The target is a bacterial DUF4214 domain-containing protein, possibly just one domain of it.

Target sequence: MHYLTKIYNASFKRLPDPDRLRYWISNFSSGKDDERAVASSFLASAEFKERYGEDVSNESYVNTLYINVLGRGPDEPSLIYWLCQLNTGSETRYEVLLGFSESS

Starting minibinder sequence: SREEELRELRALLAEQQEIRQILQDAIGREQAKDRREGSRAARLAIVIYKLMLGEAEENIRALQGMIAIVQ

A model of the two together, with the target as the first chain:
Amino acid sequence: MHYLTKIYNASFKRLPDPDRLRYWISNFSSGKDDERAVASSFLASAEFKERYGEDVSNESYVNTLYINVLGRGPDEPSLIYWLCQLNTGSETRYEVLLGFSESS
Amino acid sequence: SREEELRELRALLAEQQEIRQILQDAIGREQAKDRREGSRAARLAIVIYKLMLGEAEENIRALQGMIAIVQ
Repeated sequence: MHYLTKIYNASFKRLPDPDRLRYWISNFSSGKDDERAVASSFLASAEFKERYGEDVSNESYVNTLYINVLGRGPDEPSLIYWLCQLNTGSETRYEVLLGFSESS
Repeated sequence: SREEELRELRALLAEQQEIRQILQDAIGREQAKDRREGSRAARLAIVIYKLMLGEAEENIRALQGMIAIVQ
């Protein structure tokens, strides 16, 4: 493994390989009609716990949602709002995720 | 060697491009389901797939840049 490959592996987030991703998507979408079950499966999955689990800061979580879902970072008032909700426990990470799914 | 590093980077790039396609296809299917039936589960799945799609696109840009440096 060469220096650039090592830098890539250390600096960028792992995604499941294509076969594992296809399997996960097939399992994830089949017969899952309840949004709570969908969100719980995502947040509990080993593939995504490292990225979206308790060891990830609330600020990182919110920034990732904005960038990857909305195509932009949050403005400062929006970031402060979501951080306040998460830090006080007024919203869980599950509830923030649902909020993003319904605001399109 | 340079050739070995290029081979490694291109294999990683091809993998991320395949991941991107898988996610784009999945998003399309869920969007069609949501348009047809108004599914909360489909809308949530779209958000989750978009999170991963954004990561795949960031990885693709990085790998393309690294390949350009090595070439």

All structures and binding changes described here are computed predictions rather than measurements.

The first variant makes the mutation E58->D in the binder's second helix, where the glutamate only grazes the target's F12. The calculation is indifferent to it. Aspartate keeps the charge and the same marginal contact, so shortening the side chain probably has little to disturb. The starting design remains the template, the best design so far, on which each variant is built.

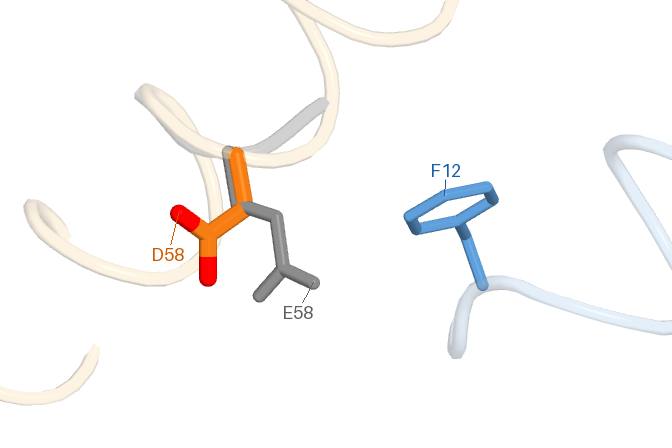
E58->D beside target F12, with the old side chain in gray, the new one in orange and the target in blue. Throughout, dashed lines are the polar contacts of just the one model drawn; a bond that most other predictions lack is treated as absent in the text.

In the first helix, L9->Q replaces a leucine that rests against target L4. Predicted binding is essentially unchanged. The glutamine hydrogen-bonds to target T5 instead, apparently an even trade of a nonpolar contact for a polar one. The template keeps L9.

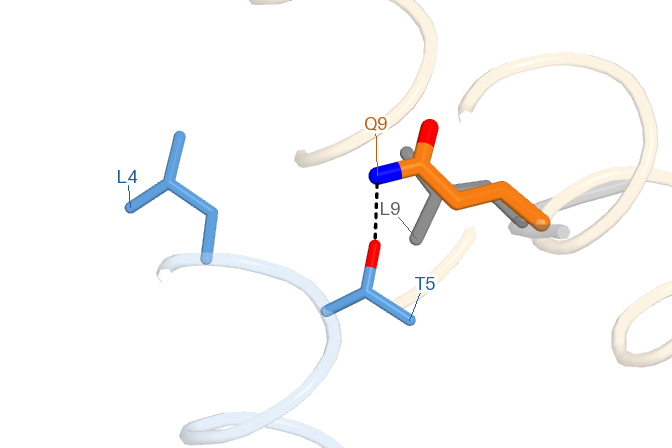
L9->Q with target L4 and T5.

M66->F alters a second-helix methionine lying against target L4 and Y8. The calculation has no real preference. The ring keeps Y8 and exchanges L4 for F12, suggesting that either hydrophobic side chain can cover this patch. M66 stays.

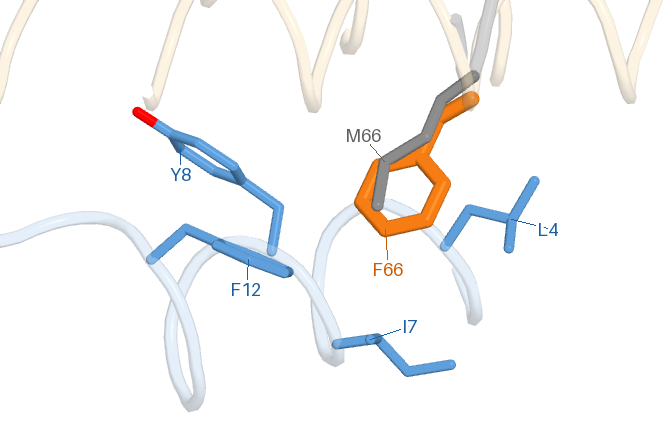
M66->F among target L4, I7, Y8 and F12.

Next comes L51->E + E55->Y + V70->L. Binder L51 nestles among target F42, Y52, T64, L65 and V69, E55 forms a salt bridge with target R51 and a hydrogen bond with Y52, and V70 brushes L4. The variant is disfavored by the calculation and set aside. L70 settles against L4, but E51 abandons the pocket and Y55 loses both polar links. Either loss could be responsible.

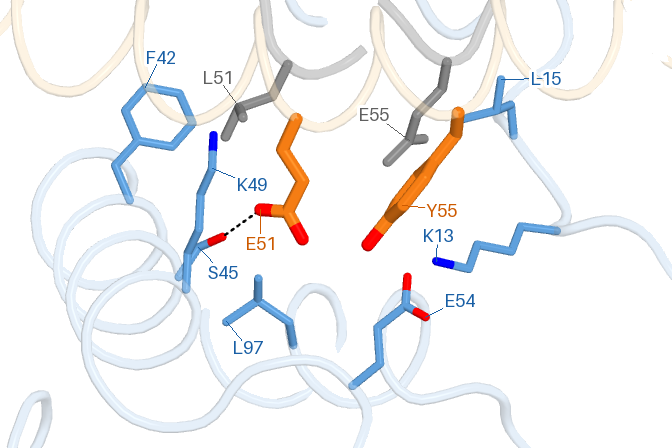
L51->E + E55->Y, with target residues including K13, L15, F42 and K49.

In E30->N + A45->Y + M52->I, binder E30 starts with only a faint contact to target S29, and A45 with faint ones to F28 and V38, while M52 meets L15, L21, W24 and F48. This variant is expected to be a stronger binder and becomes the template. N30 has no lasting contact, and I52 lies against target L15, F42 and F48. Y45 covers F28 and V38 and hydrogen-bonds to the F28 backbone. Filling the space beside the alanine is a plausible source of the gain, though the mutations are not separated.

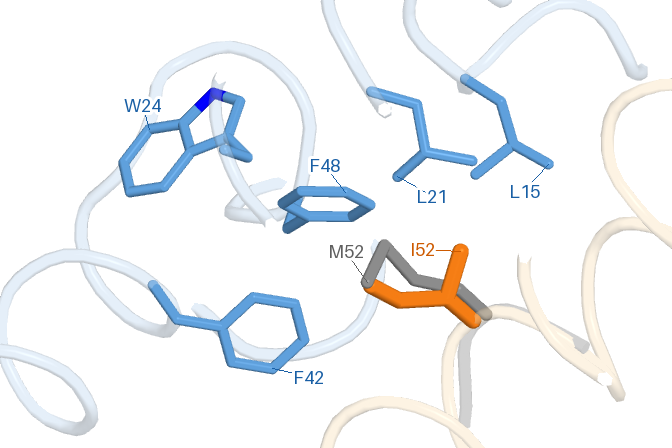
M52->I among target L15, L21, W24, F42 and F48.

L44->E changes a second-helix leucine surrounded by target E35, A39, L97, L98 and S101. The calculation strongly disfavors it. Glutamate retains only L98, and binder R40 loses its salt bridge to E35. A negative charge probably fits poorly in a largely nonpolar site with an acidic residue at its edge.

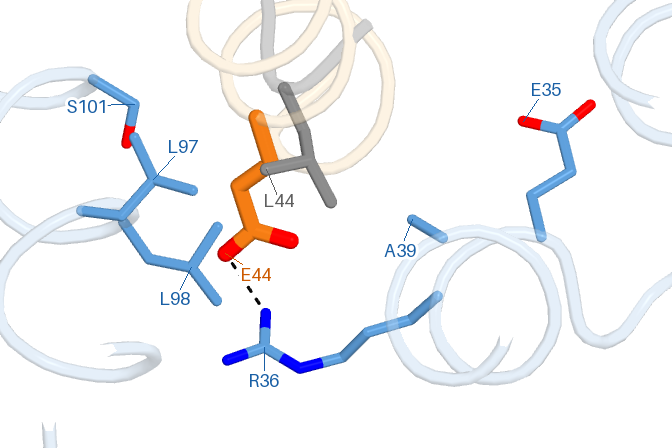
L44->E with target E35, A39, L97, L98 and S101.

L44->W replaces the same leucine, in the same surroundings, with a large aromatic residue. It is expected to be a weaker binder, though the drop is smaller than with glutamate. Tryptophan keeps all the leucine's partners and adds target V38, so the contacts do not explain the result; the rigid ring may be an awkward fit. L44 is retained.

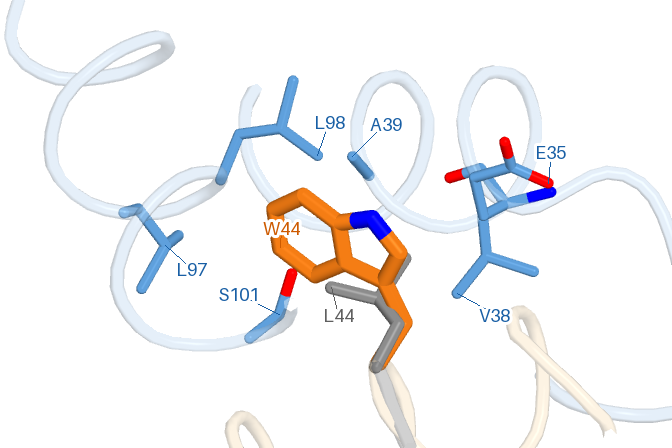
L44->W with target E35, V38, A39, L97, L98 and S101.

N59->Q lengthens a second-helix side chain that sits against target Y8 and F12. The calculation favors the variant, making it the new template. Glutamine keeps both contacts and hydrogen-bonds to Y8 and the backbone of K13. Asparagine made those bonds in the starting design but not in the latest template, so the extra methylene may put the amide within easier reach of them.

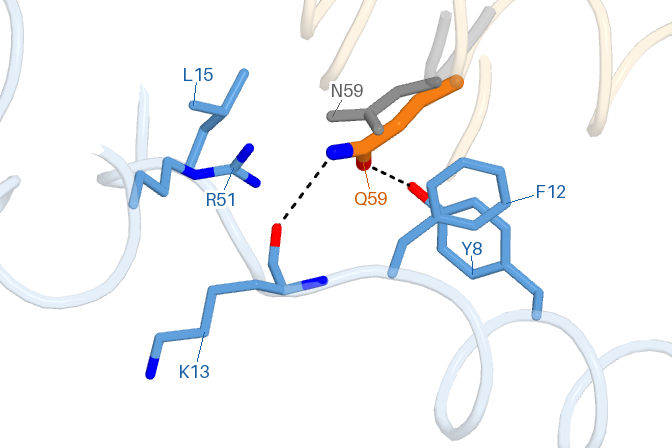
N59->Q near target Y8, F12 and K13.

E5->R + E8->T + L51->Y alters both helices. Binder E5 hydrogen-bonds to the backbone of target Y3, L4 and T5, E8 bonds to H2, and L51 occupies its pocket by F42. A much weaker binder is expected, and the template stands. R5 and T8 lose those hydrogen bonds, while Y51 gives up F42 and reaches Y61. Arginine cannot replace a carboxylate as an acceptor for backbone NH groups, and tyrosine may be too long for the pocket, but the cost cannot be apportioned.

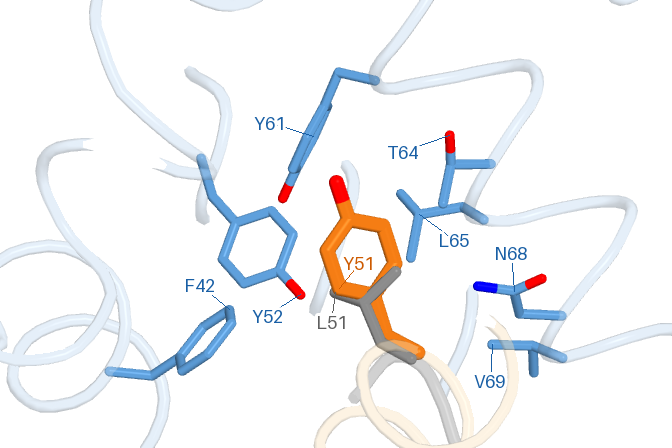
L51->Y with target F42, Y52, Y61, T64, L65 and N68.

In L12->F + I19->L + Y45->F, binder L12 starts against target Y8, I19 against L15, P18 and L21, and Y45 against F28, S29 and V38. The combination is disfavored by the calculation and dropped. F12 of the binder adds target T5, L19 keeps the same partners, and F45 loses S29. The missing tyrosine hydroxyl may matter, but such modest differences identify no clear cause.

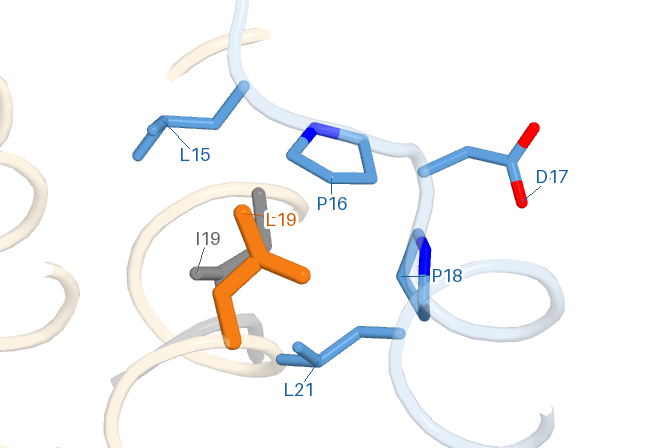
I19->L with target L15, P18 and L21.

Y45->W + E55->R + Q59->R changes the tyrosine over target F28, the glutamate paired with R51 and Y52, and the glutamine bonded to Y8 and K13. The calculation strongly disfavors this variant, which goes no further. W45 loses target S29, R55 retains only L15, and R59 keeps the K13 backbone bond but not the bond to Y8. Placing a positive charge where a glutamate paired with target R51 is a likely contributor.

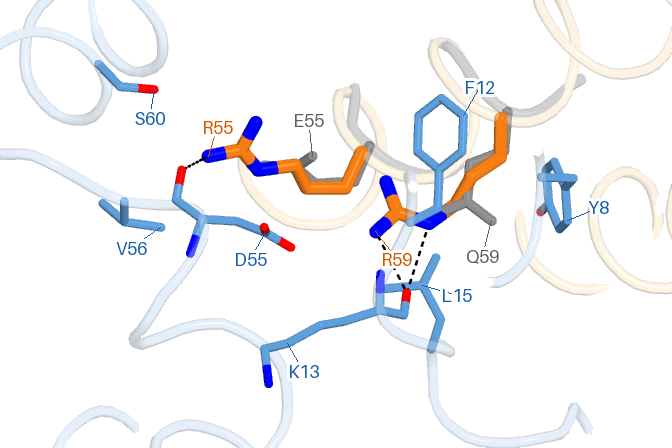
E55->R + Q59->R, with target residues including Y8, F12, K13 and L15.

I52->F enlarges a binder residue in contact with target W24, F42 and F48. Predicted binding stays about level, so I52 remains. The ring keeps W24 and F42, loses F48 and reaches L15, E47 and R51, while binder L44 and I48 lose touch with target L98 and L97, respectively. The site seems to accept more bulk without rewarding it.

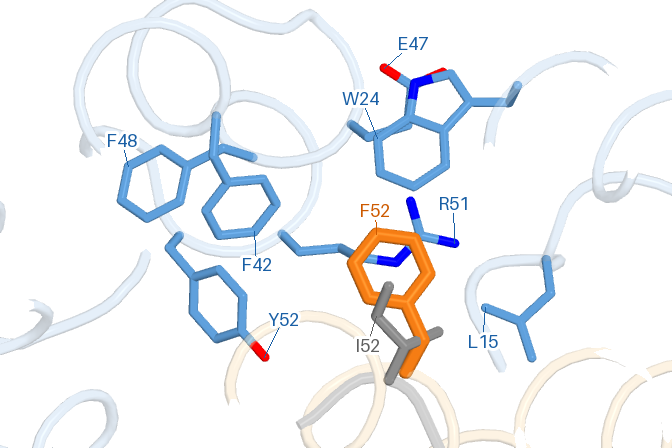
I52->F among target L15, W24, F42, E47, F48 and R51.

E55->Y is now made alone, replacing the glutamate that touches target L15 and bonds to R51 and Y52. The variant is expected to be a weaker binder, and E55 stays. Tyrosine gains target F12, F48 and a hydrogen bond to the K13 backbone, but forfeits the salt bridge and the Y52 bond. Broader contact apparently does not make up for a well-placed charge.

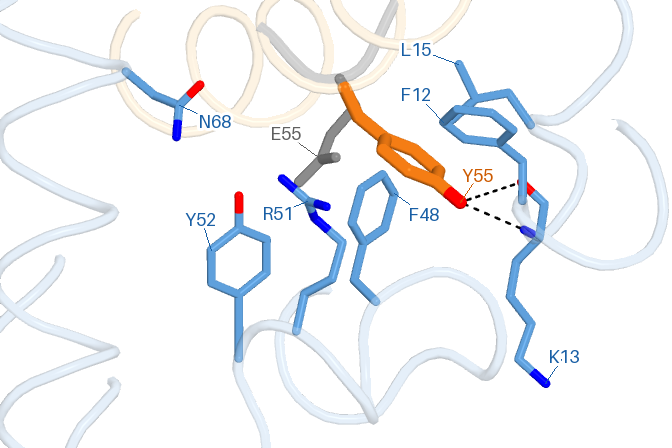
E55->Y with target F12, K13, L15, F48, R51 and Y52.

Y45->L + I52->M + E58->Q replaces the binder residues that meet, in turn, target F28, S29 and V38; W24, F42 and F48; and F12. It is strongly disfavored by the calculation and discarded. L45 loses S29, M52 turns toward L15, P16 and L21, and Q58 scarcely reaches F12. Binder I48 also loses F28 and L97. The result suggests that Y45 and I52 help seat the helix, without showing which matters more.

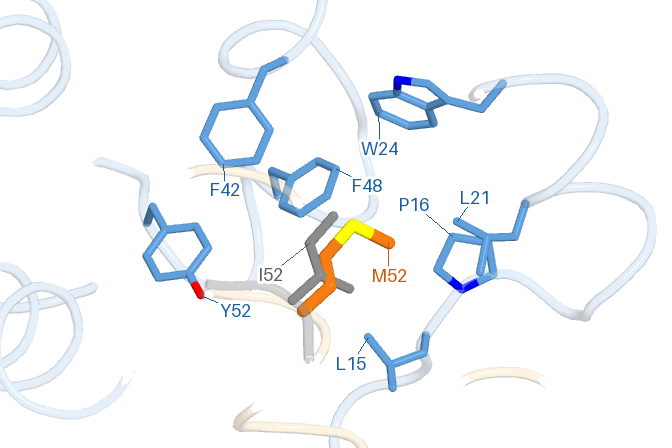
I52->M with target L15, P16, L21, W24, F42 and F48.

I48->M changes a second-helix isoleucine set among target W24, F28, F42 and L97. The calculation disfavors it, leaving I48 in place. Methionine keeps F28 and F42 and gains V38, but loses W24 and L97. A branched, less flexible side chain probably fills this hydrophobic hollow better.

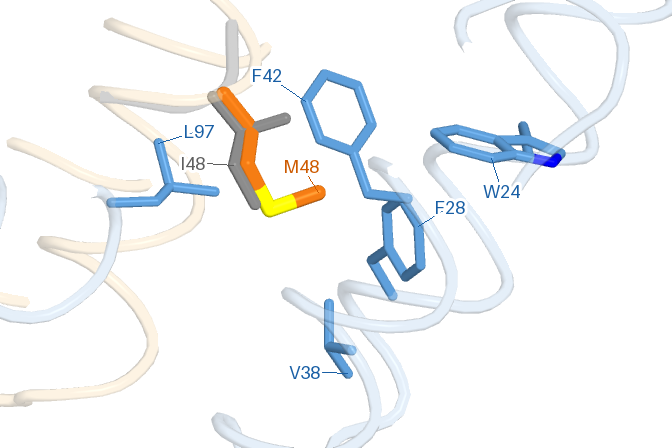
I48->M among target W24, F28, V38, F42 and L97.

L51->H replaces the binder leucine enclosed by target F42, Y52, T64, L65 and N68, whose backbone also bonds to N68. A weaker binder is expected, so the template keeps L51. Histidine preserves all these contacts and adds a side-chain hydrogen bond to N68. That bond may not repay the cost of removing a polar ring from water and burying it.

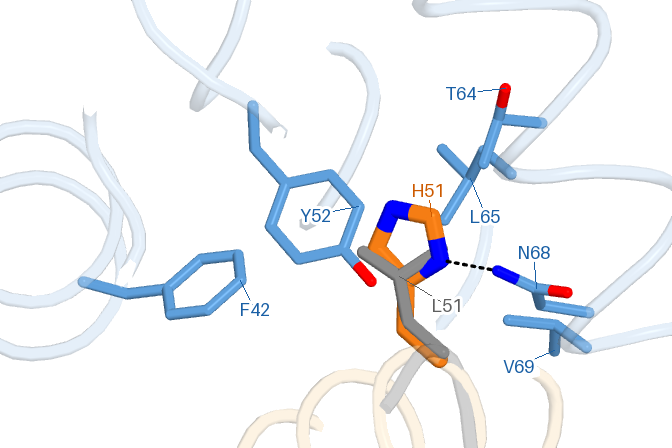
L51->H with target F42, Y52, T64, L65 and N68.

E18->Q neutralizes a first-helix glutamate that touches target P18 and forms a salt bridge with R22. The calculation finds little difference, and E18 is kept. Glutamine holds P18 but loses the bridge, while binder E15 gains one with target R14. Either that compensates, or the original pair contributes little.

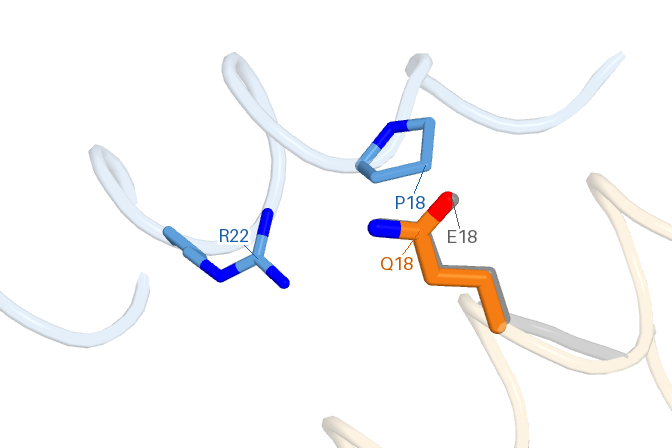
E18->Q with target P18 and R22.

One helical turn away, E15->Y replaces another glutamate lying against target P18. The variant is disfavored by the calculation and not carried forward. Tyrosine keeps P18, adds D17 and hydrogen-bonds to the backbone of L15 and D17, so the contacts do not account for the decline. Losing a negative charge near target R14 is one possibility.

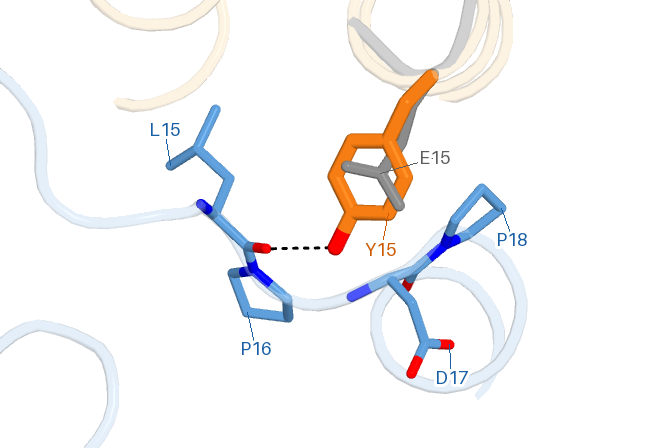
E15->Y with target L15, P16, D17 and P18.

A41->L enlarges a second-helix alanine that only skims target E35. This variant is expected to be a stronger binder and becomes the template. Leucine reaches target D33, E35 and V38, probably filling unused space against the valine and the nonpolar portions of the acidic side chains.

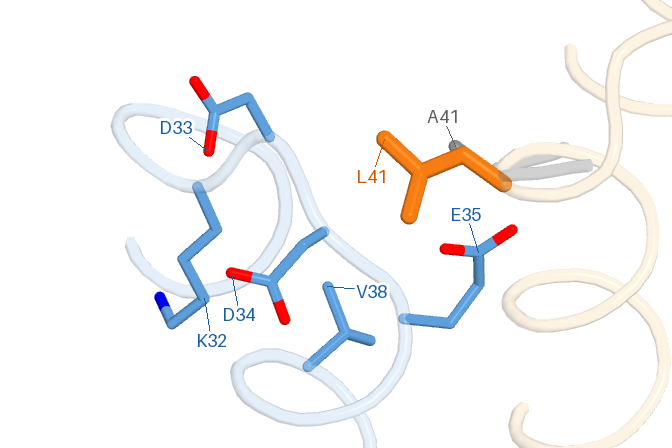
A41->L with target D33, E35 and V38.

That template is the best design overall, carrying E30->N + A41->L + A45->Y + M52->I + N59->Q. The calculation strongly favors it over the starting design and models its interface with confidence.

Final sequence: SREEELRELRALLAEQQEIRQILQDAIGRNQAKDRREGSRLARLYIVIYKLILGEAEEQIRALQGMIAIVQ

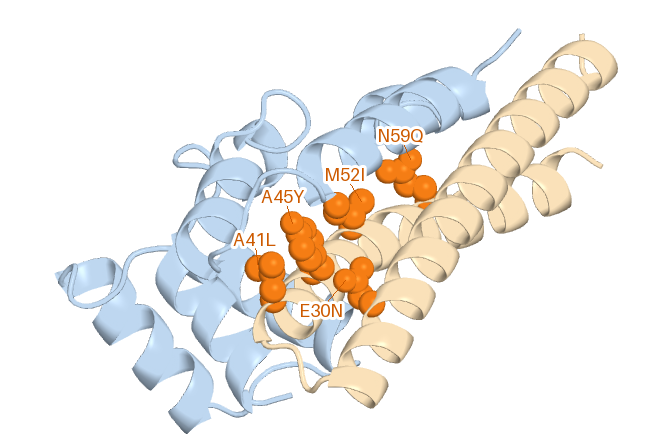
The final complex, with the target in pale blue, the binder in pale orange and the side chains that differ from the start as orange spheres.

Against this target, the predictions favor a hydrophobic face on the binder's second helix, built from branched aliphatic residues. L44 fits by target V38 and L98, I48 by F28, F42 and L97, and L51 by F42, Y52 and L65. Position 52 accepts isoleucine or phenylalanine. Leucine is preferred to alanine at 41, and tyrosine at 45, covering target F28, is supported only by combined mutations.

The favored polar residues are glutamate at binder position 55, paired with target R51 and Y52, and glutamine at 59, reaching Y8 and the K13 backbone. On the first helix, I19 and I22 cover target P18 and L21, glutamate is preferred to tyrosine at 15, and E5 and E8 bond to the target's N-terminus, although their individual worth is untested. Positions 9, 18, 58 and 66 tolerate the substitutions tried.

The predictions argue against glutamate or tryptophan at 44, methionine at 48, polar residues at 51 and removal of the negative charge at 55. They favor side chains matched to the size and polarity of each site, since extra contacts alone often bring no expected gain in binding.